Engineer: A tyrosine stands out among the phenylalanines on the helical face of our target, a bacterial DUF2892 domain-containing protein.

The target is: MEPNQLAHDRVREHTAPHVNQQIDRLTRASIAEHVEQGSEAIARRLAELDQEWDVDRALMVNFALAGAATFTAGITRFATSSPFGPRRKGFLYFFGTQLGFLLLHGVAGWCPPASVFRRLGFRTQREIEVERAALRDALSVPVDRRLAAS

The starting minibinder is: MTEEEREKERRRRLLEKLFKAFMANMAIMVDPAIALAAKDPDIPPEEKEEFARDMFGMMGEAEEAMKRALRQ

Here is the predicted structure of the unmutated complex.
Amino acid sequence: MEPNQLAHDRVREHTAPHVNQQIDRLTRASIAEHVEQGSEAIARRLAELDQEWDVDRALMVNFALAGAATFTAGITRFATSSPFGPRRKGFLYFFGTQLGFLLLHGVAGWCPPASVFRRLGFRTQREIEVERAALRDALSVPVDRRLAAS
Amino acid sequence: MTEEEREKERRRRLLEKLFKAFMANMAIMVDPAIALAAKDPDIPPEEKEEFARDMFGMMGEAEEAMKRALRQ
Repeated sequence: MEPNQLAHDRVREHTAPHVNQQIDRLTRASIAEHVEQGSEAIARRLAELDQEWDVDRALMVNFALAGAATFTAGITRFATSSPFGPRRKGFLYFFGTQLGFLLLHGVAGWCPPASVFRRLGFRTQREIEVERAALRDALSVPVDRRLAAS
Repeated sequence: MTEEEREKERRRRLLEKLFKAFMANMAIMVDPAIALAAKDPDIPPEEKEEFARDMFGMMGEAEEAMKRALRQ
């Protein structure tokens, strides 16, 4: 791992150190495994990394789904009074909490729900790029020598 | 194992993680929302209790819908 590439990762700063360490160990193990297996395995892994959802993408999709579910429930299951009446204020507080965490994540780069995603193994974009860069470096040496020889 | 089988397994694992994260995210948000509602004097106590029941009911329905989707 390149410490400077990860030094300003706000998600890592708010993730428990042992969770970061486990993620980093798995990343290093993945790099070593695919380098040992050779260039075809590296190319396959690079394609898999292109499909991997980073933690920010996973959070955005989850907040959007939670917001849609809350909105739908508010207008279909519990709609017998005005949106601002006493019965509806609970849903407004819940919806406001979702927006608050989303805003916090956008401004600060982290929010309390992100900790759950980290424990589930979602990596940051910078962490995924560490693996991608290492695999590209390992792959490019044979290509560079082949092109130089031609 | 074929590339199609590998991609199907990756998608299944991703969906499973996303639903686990969704359920945990909903649980994390319920506590602050209940705390805010508890401080609102305009909400009758019985509606505060109903709000909690509605939240848990909605979470249960989402979990069942996810289980059906993963079986297909």

Analyst: That is the target's Tyr93. All structures and outcomes here are predicted, not measured. Replacements are always in the binder, and each variant is compared with the template, the best design so far.

Engineer: Binder Glu3 grazes target Arg44, while loop residue Asp40 salt-bridges target Lys89 and hydrogen-bonds Tyr93. Do Glu3 to Asp and Asp40 to Ile improve recognition?

Analyst: No, predicted recognition worsens, and no reliable pose emerges. Isoleucine can make neither polar bond, a plausible cause.

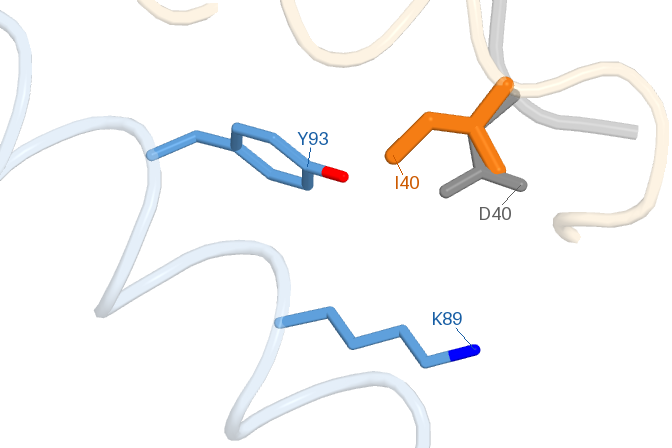
Asp40 to Ile near Lys89 and Tyr93, with the old side chain gray, the new orange and target residues blue. Throughout, dashed lines are the polar contacts of just the one model drawn; some don't hold up in repeat predictions, and the text doesn't count them.

Engineer: Is binding better with Asp40 to Ile plus Glu61 to Gln? Glu61, in helix 2, salt-bridges target Arg77.

Analyst: No, it is predicted to be worse, again with an uncertain pose. Removing two acids that face positive charges may be why.

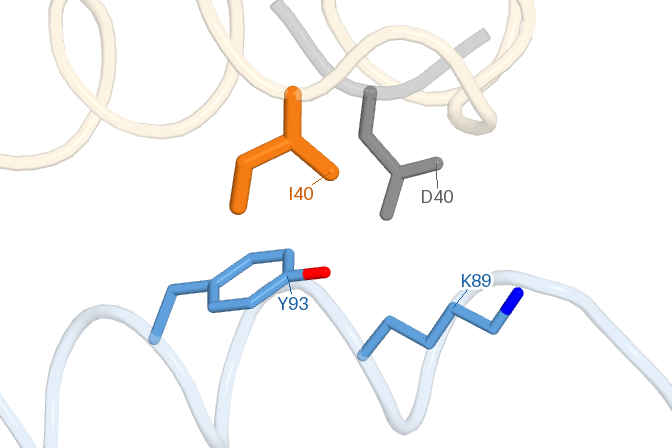
Asp40 to Ile beside Lys89 and Tyr93.

Engineer: Asp54 lies against target Phe78. Does Asp54 to Pro, with Glu61 to Asp at the Arg77 bridge, help or hurt?

Analyst: Neither, in the prediction. Both positions lose contact, suggesting those interactions are dispensable.

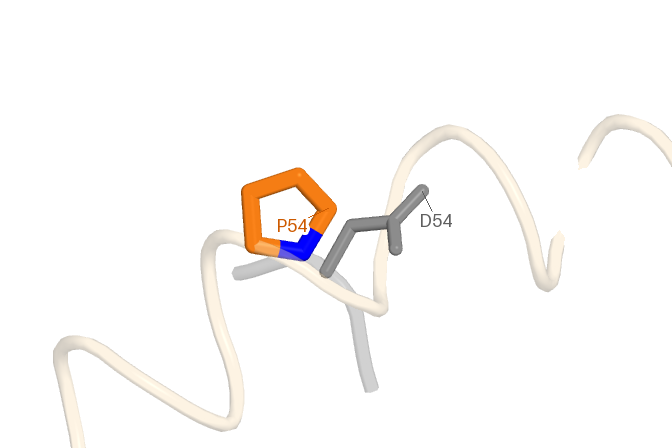
Asp54 to Pro, with the old binder overlaid on the new pose.

Engineer: In helix 1, Arg10 salt-bridges target Glu48, Lys20 touches Leu120 and Ile28 touches Pro113. Do Arg10 to Val, Lys20 to Ser and Ile28 to Leu improve recognition?

Analyst: No, modelled recognition worsens and placement is uncertain. Losing the charge pair could contribute.

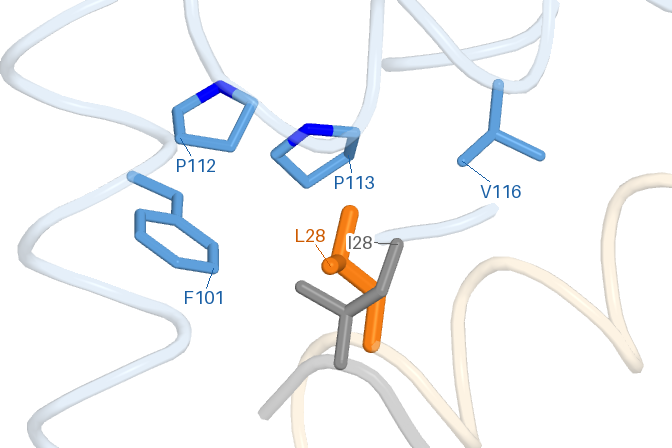
Ile28 to Leu near Phe101, Pro112, Pro113 and Val116.

Engineer: Leu18 meets target Trp53, Ala58 and Phe122; Leu36 meets Tyr93. Is binding better with Leu18 to Gln and Leu36 to Trp?

Analyst: No, it is predicted to be about the same. Gln18 retains both aromatic partners and Trp36 adds target Gly96, perhaps offsetting contacts lost by binder Leu14.

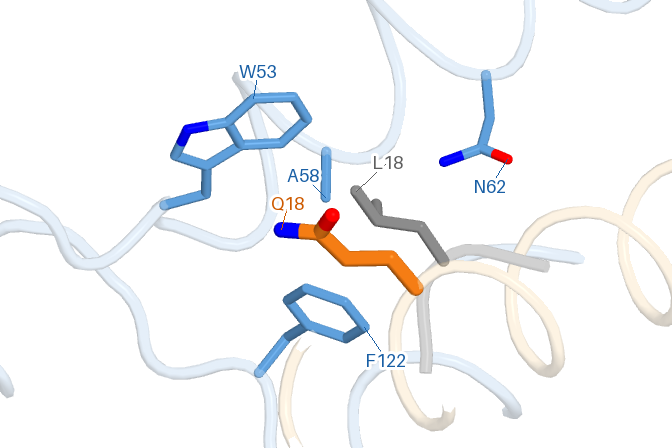
Leu18 to Gln near Trp53, Ala58, Asn62 and Phe122.

Engineer: Ala33 touches target Phe94, and loop residue Ile43 touches Lys89. Do Ala33 to Ser and Ile43 to Phe help or hurt?

Analyst: They are predicted to help, and become the template. Ser33 adds a hydrogen bond to target Thr97, while the broader Phe43 covers Lys89, Gly90 and Tyr93. Either could explain the gain.

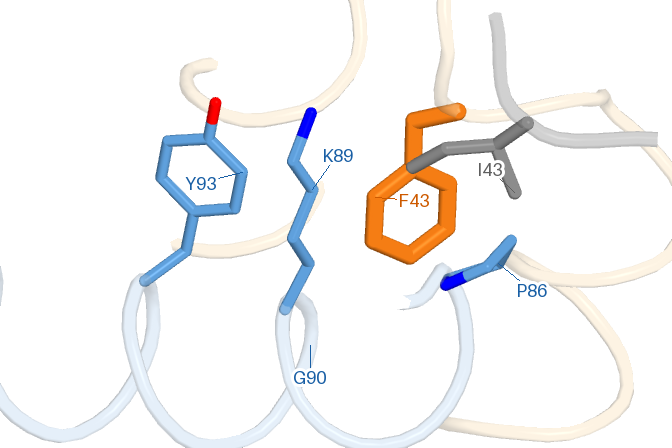
Ile43 to Phe near Pro86, Lys89, Gly90 and Tyr93.

Engineer: Leu36 rests on Tyr93; Ala65 has no lasting partner. Do Leu36 to Met and Ala65 to Ile improve recognition?

Analyst: No, computed recognition worsens. Met36 keeps Tyr93 and Ile65 finds nothing. Binder Met29 and Met58 lose some contacts, but the cause is unclear.

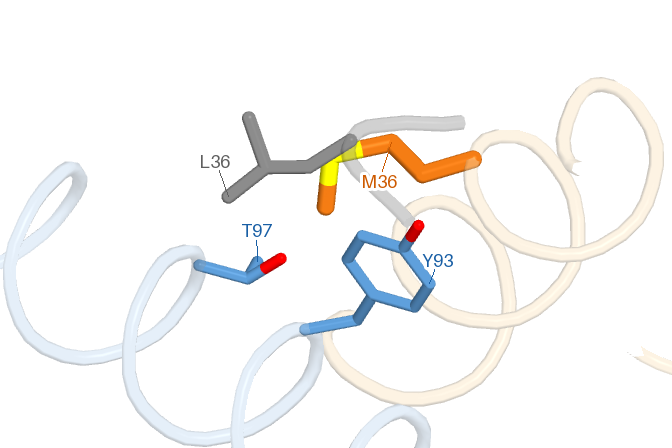
Leu36 to Met near Tyr93 and Thr97.

Engineer: Is binding better with Arg10 to Ser, Lys20 to Tyr, Ala21 to Gln and Phe22 to Gly? The first three touch target Glu48, Leu120 and Phe117 respectively; Phe22 touches Asn62, Leu65 and Ala66.

Analyst: No, it is predicted to be far worse, without a dependable pose. The lost salt bridge or crowding at position 21 might be responsible.

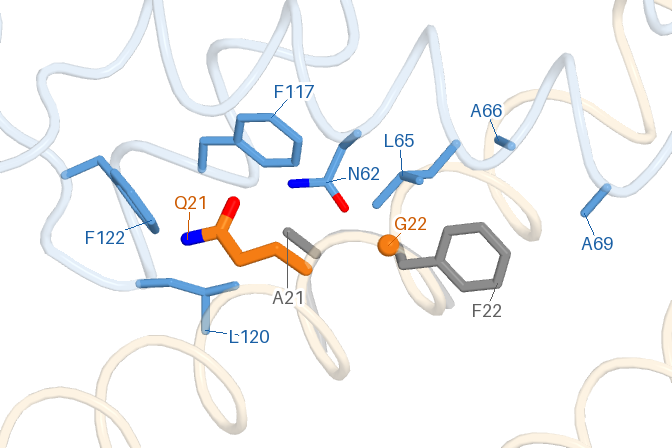
Ala21 to Gln and Phe22 to Gly near Asn62, Leu65, Ala66 and Phe117.

Engineer: Pro32 touches target Thr97, and Asp40 holds Lys89 and Tyr93. Do Pro32 to Thr and Asp40 to Arg help or hurt?

Analyst: They hurt, by prediction. Thr32 adds target Phe101 and Arg40 still bonds Tyr93, but the Lys89 bridge is gone, as expected between like charges.

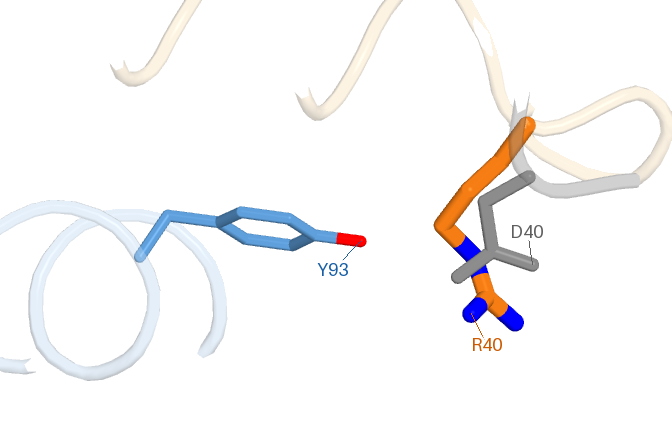
Asp40 to Arg near Tyr93, with the old binder overlaid.

Engineer: Ala21 meets Phe117, Phe22 the Leu65 patch, Ile28 meets Pro113, and Ala65 is free. Do Ala21 to Gly, Phe22 to Gly, Ile28 to Met and Ala65 to Ile improve recognition?

Analyst: Yes, predicted recognition improves, and all four join the template. The glycines only skim the target, Met28 adds Pro112, and Ile65 stays unengaged. Binder Asn25 gains target Asn62, so less bulk may let helix 1 settle better.

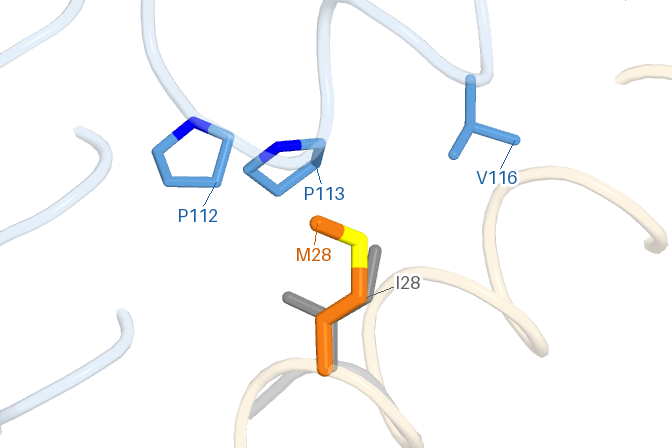
Ile28 to Met near Pro112, Pro113 and Val116.

Engineer: Met28 covers those two prolines; Ser33 touches Tyr93 and Phe94 and bonds Thr97. Is binding better with Met28 to Tyr and Ser33 to His?

Analyst: No, it is modelled as worse. His33 keeps those partners, but Tyr28 disengages, perhaps because a rigid ring fits less well than a flexible chain.

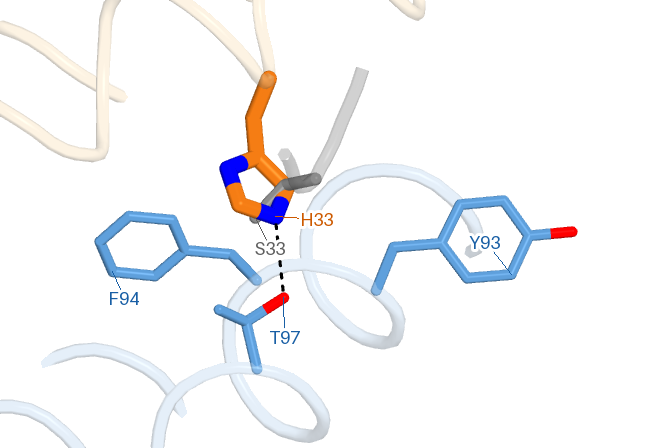
Ser33 to His near Tyr93, Phe94 and Thr97.

Engineer: Leu15 has no regular partner, Lys20 touches target Leu120, and Glu47 touches Pro86. Do Leu15 to Gly, Lys20 to Leu and Glu47 to Asp help or hurt?

Analyst: They are predicted to help, and are carried forward. Of the three, only Leu20 makes steady contact, with Leu120. That hydrophobic match is plausible, though not isolated.

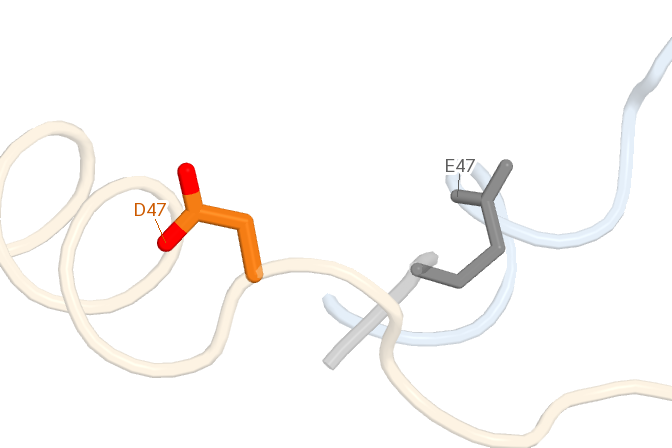
Glu47 to Asp, with the old binder overlaid.

Engineer: Phe43 covers Lys89, Gly90 and Tyr93, Met55 touches Phe94, and Glu46 and Glu63 are free. Do Phe43 to Leu, Glu46 to Ala, Met55 to Lys and Glu63 to Tyr improve recognition?

Analyst: No, predicted recognition is essentially unaffected. Leu43 and Lys55 only brush the target, but new hydrogen bonds from binder Asn25 and Ser33 may compensate.

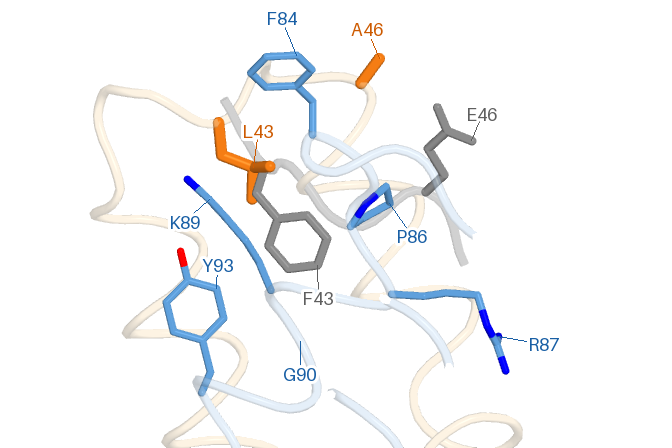
Phe43 to Leu and Glu46 to Ala near Phe84, Lys89 and Tyr93.

Engineer: Is binding better with Asp40 to Asn, at the Lys89 and Tyr93 contact, and Glu46 to Lys, at a free position?

Analyst: No, it is predicted to be worse. The pose shifts and neither new residue engages. Asparagine has aspartate's shape, so charge probably matters, though Lys46 also makes the region more positive.

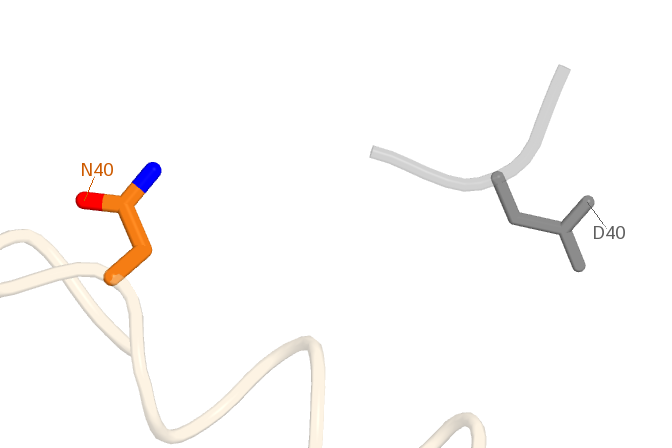
Asp40 to Asn, with the old binder overlaid.

Engineer: Asn25 touches target Asn62 and Pro113, Phe43 sits by Tyr93, and Met66 lacks a steady partner. Do Asn25 to Leu, Phe43 to Ser and Met66 to Glu help or hurt?

Analyst: They hurt greatly in the prediction, leaving no trustworthy pose. Position 25 loses its polar amide and position 43 its ring; either might matter, as might the added charge.

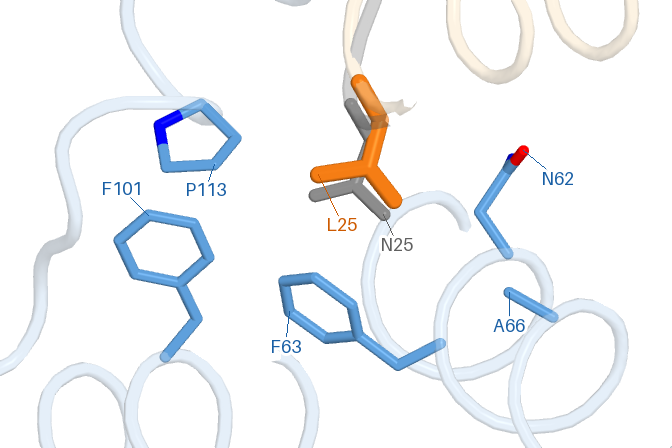
Asn25 to Leu near Asn62, Phe63, Phe101 and Pro113.

Engineer: Lys17 lies on target Leu120 and Phe122. Do Lys17 to Phe and Asn25 to Arg, by Asn62 and Pro113, improve recognition?

Analyst: No, predicted recognition is far worse, with placement unresolved. Both variants replacing Asn25 suggest that its niche prefers something compact and polar.

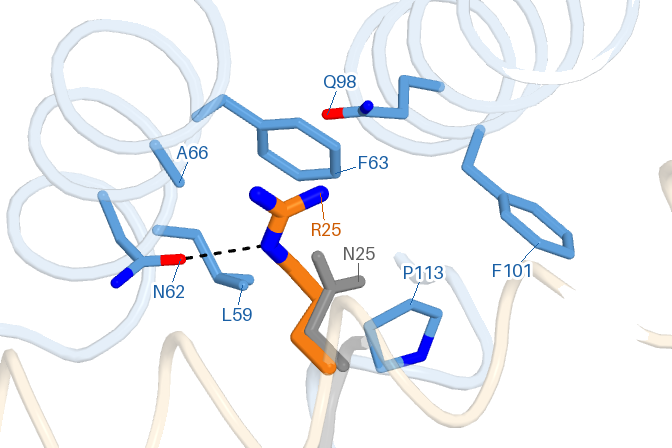
Asn25 to Arg near Asn62, Phe63, Gln98 and Phe101.

Engineer: Pro32 touches Thr97 and Ala37 touches Tyr93. Is binding better with Pro32 to Ile and Ala37 to Val?

Analyst: Yes, it is predicted to be better, and both enter the template. Ile32 adds Phe101 and Val37 keeps Tyr93. More hydrophobic surface and removal of a helix-distorting proline could both contribute.

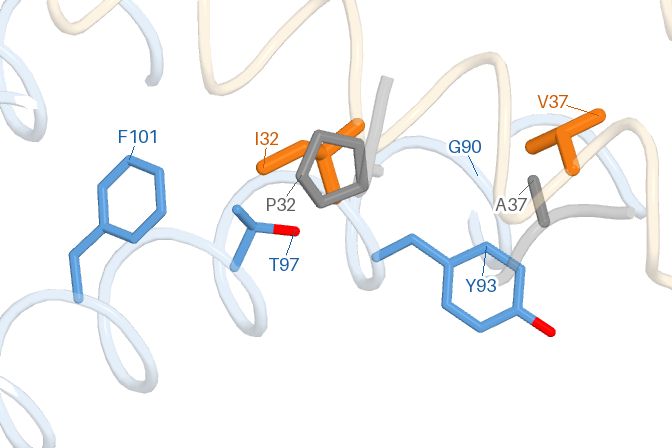
Pro32 to Ile and Ala37 to Val near Tyr93, Thr97 and Phe101.

Engineer: Met26 touches target Thr70, and Leu36 touches Tyr93. Do Met26 to Ile and Leu36 to Met help or hurt?

Analyst: They help, by prediction, and are kept. Ile26 adds target Ala66, Met36 retains Tyr93, and binder Asp42 bridges Lys89. Met36 also appeared in a poorer variant, so Ile26 is the likelier contributor.

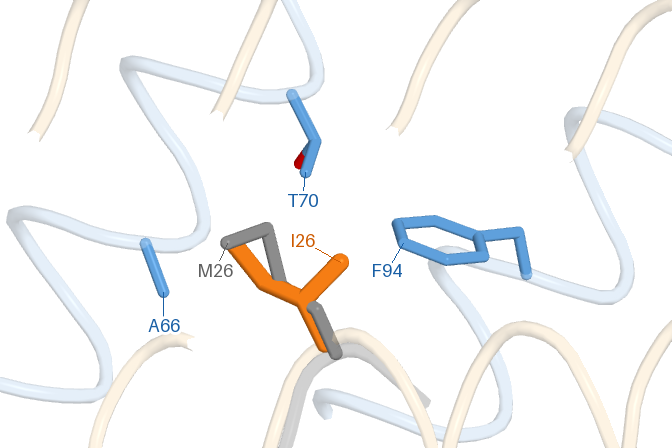
Met26 to Ile near Ala66, Thr70 and Phe94.

Engineer: Met29 meets target Phe94, Thr97, Gln98 and Phe101, Met36 meets Tyr93, and Gly57's backbone bonds Arg77. Do Met29 to Gln, Met36 to Leu and Gly57 to Ala improve recognition?

Analyst: No, computed recognition is about the same. Ala57 only grazes Arg77, but Gln29 and Leu36 keep their partners, suggesting that similar shapes suffice.

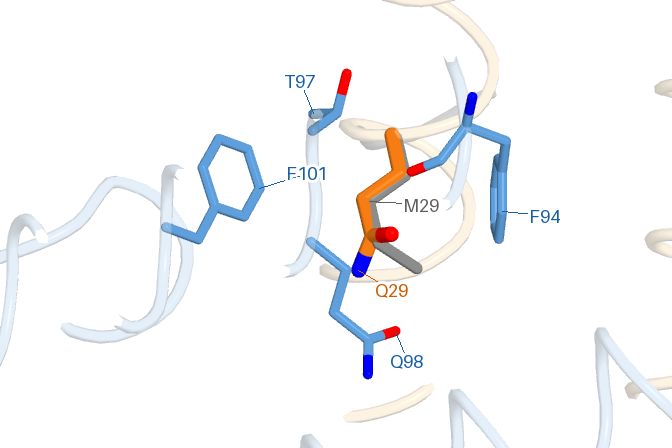
Met29 to Gln near Phe94, Thr97, Gln98 and Phe101.

Engineer: Which design is best overall?

Analyst: The template that gained Ile26 and Met36. It is predicted to be far better than the start, with a confidently modelled interface.

Its sequence is: MTEEEREKERRRRLGEKLFLGGMANIAMMVDISIAMVAKDPDFPPEDKEEFARDMFGMMGEAEEIMKRALRQ

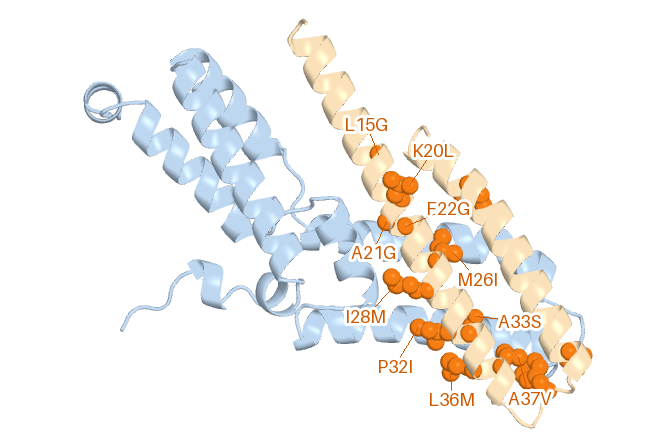
The final complex, with target pale blue, binder pale orange and changed side chains as orange spheres.

Engineer: What does this target want from a binder?

Analyst: The predictions favor a largely hydrophobic helix 1: binder positions 14 and 18 against target Trp53 and Phe122, 20 against Leu120, 26 against Ala66 and Thr70, 28, 29 and 32 around Phe101, and 36 and 37 against Tyr93. Glutamine is tolerated at 18 and 29. In helix 2, binder Phe51 and Met58 add packing near target Phe78 and Phe94.

They also favor small residues at binder positions 21 and 22, asparagine at 25, a large hydrophobe at 43, Arg10 facing target Glu48, and Asp40 holding target Lys89 and Tyr93. They argue against replacing Arg10, Asn25 or Asp40, or putting tyrosine at 28. Every variant combines replacements, so each single-position preference remains an inference.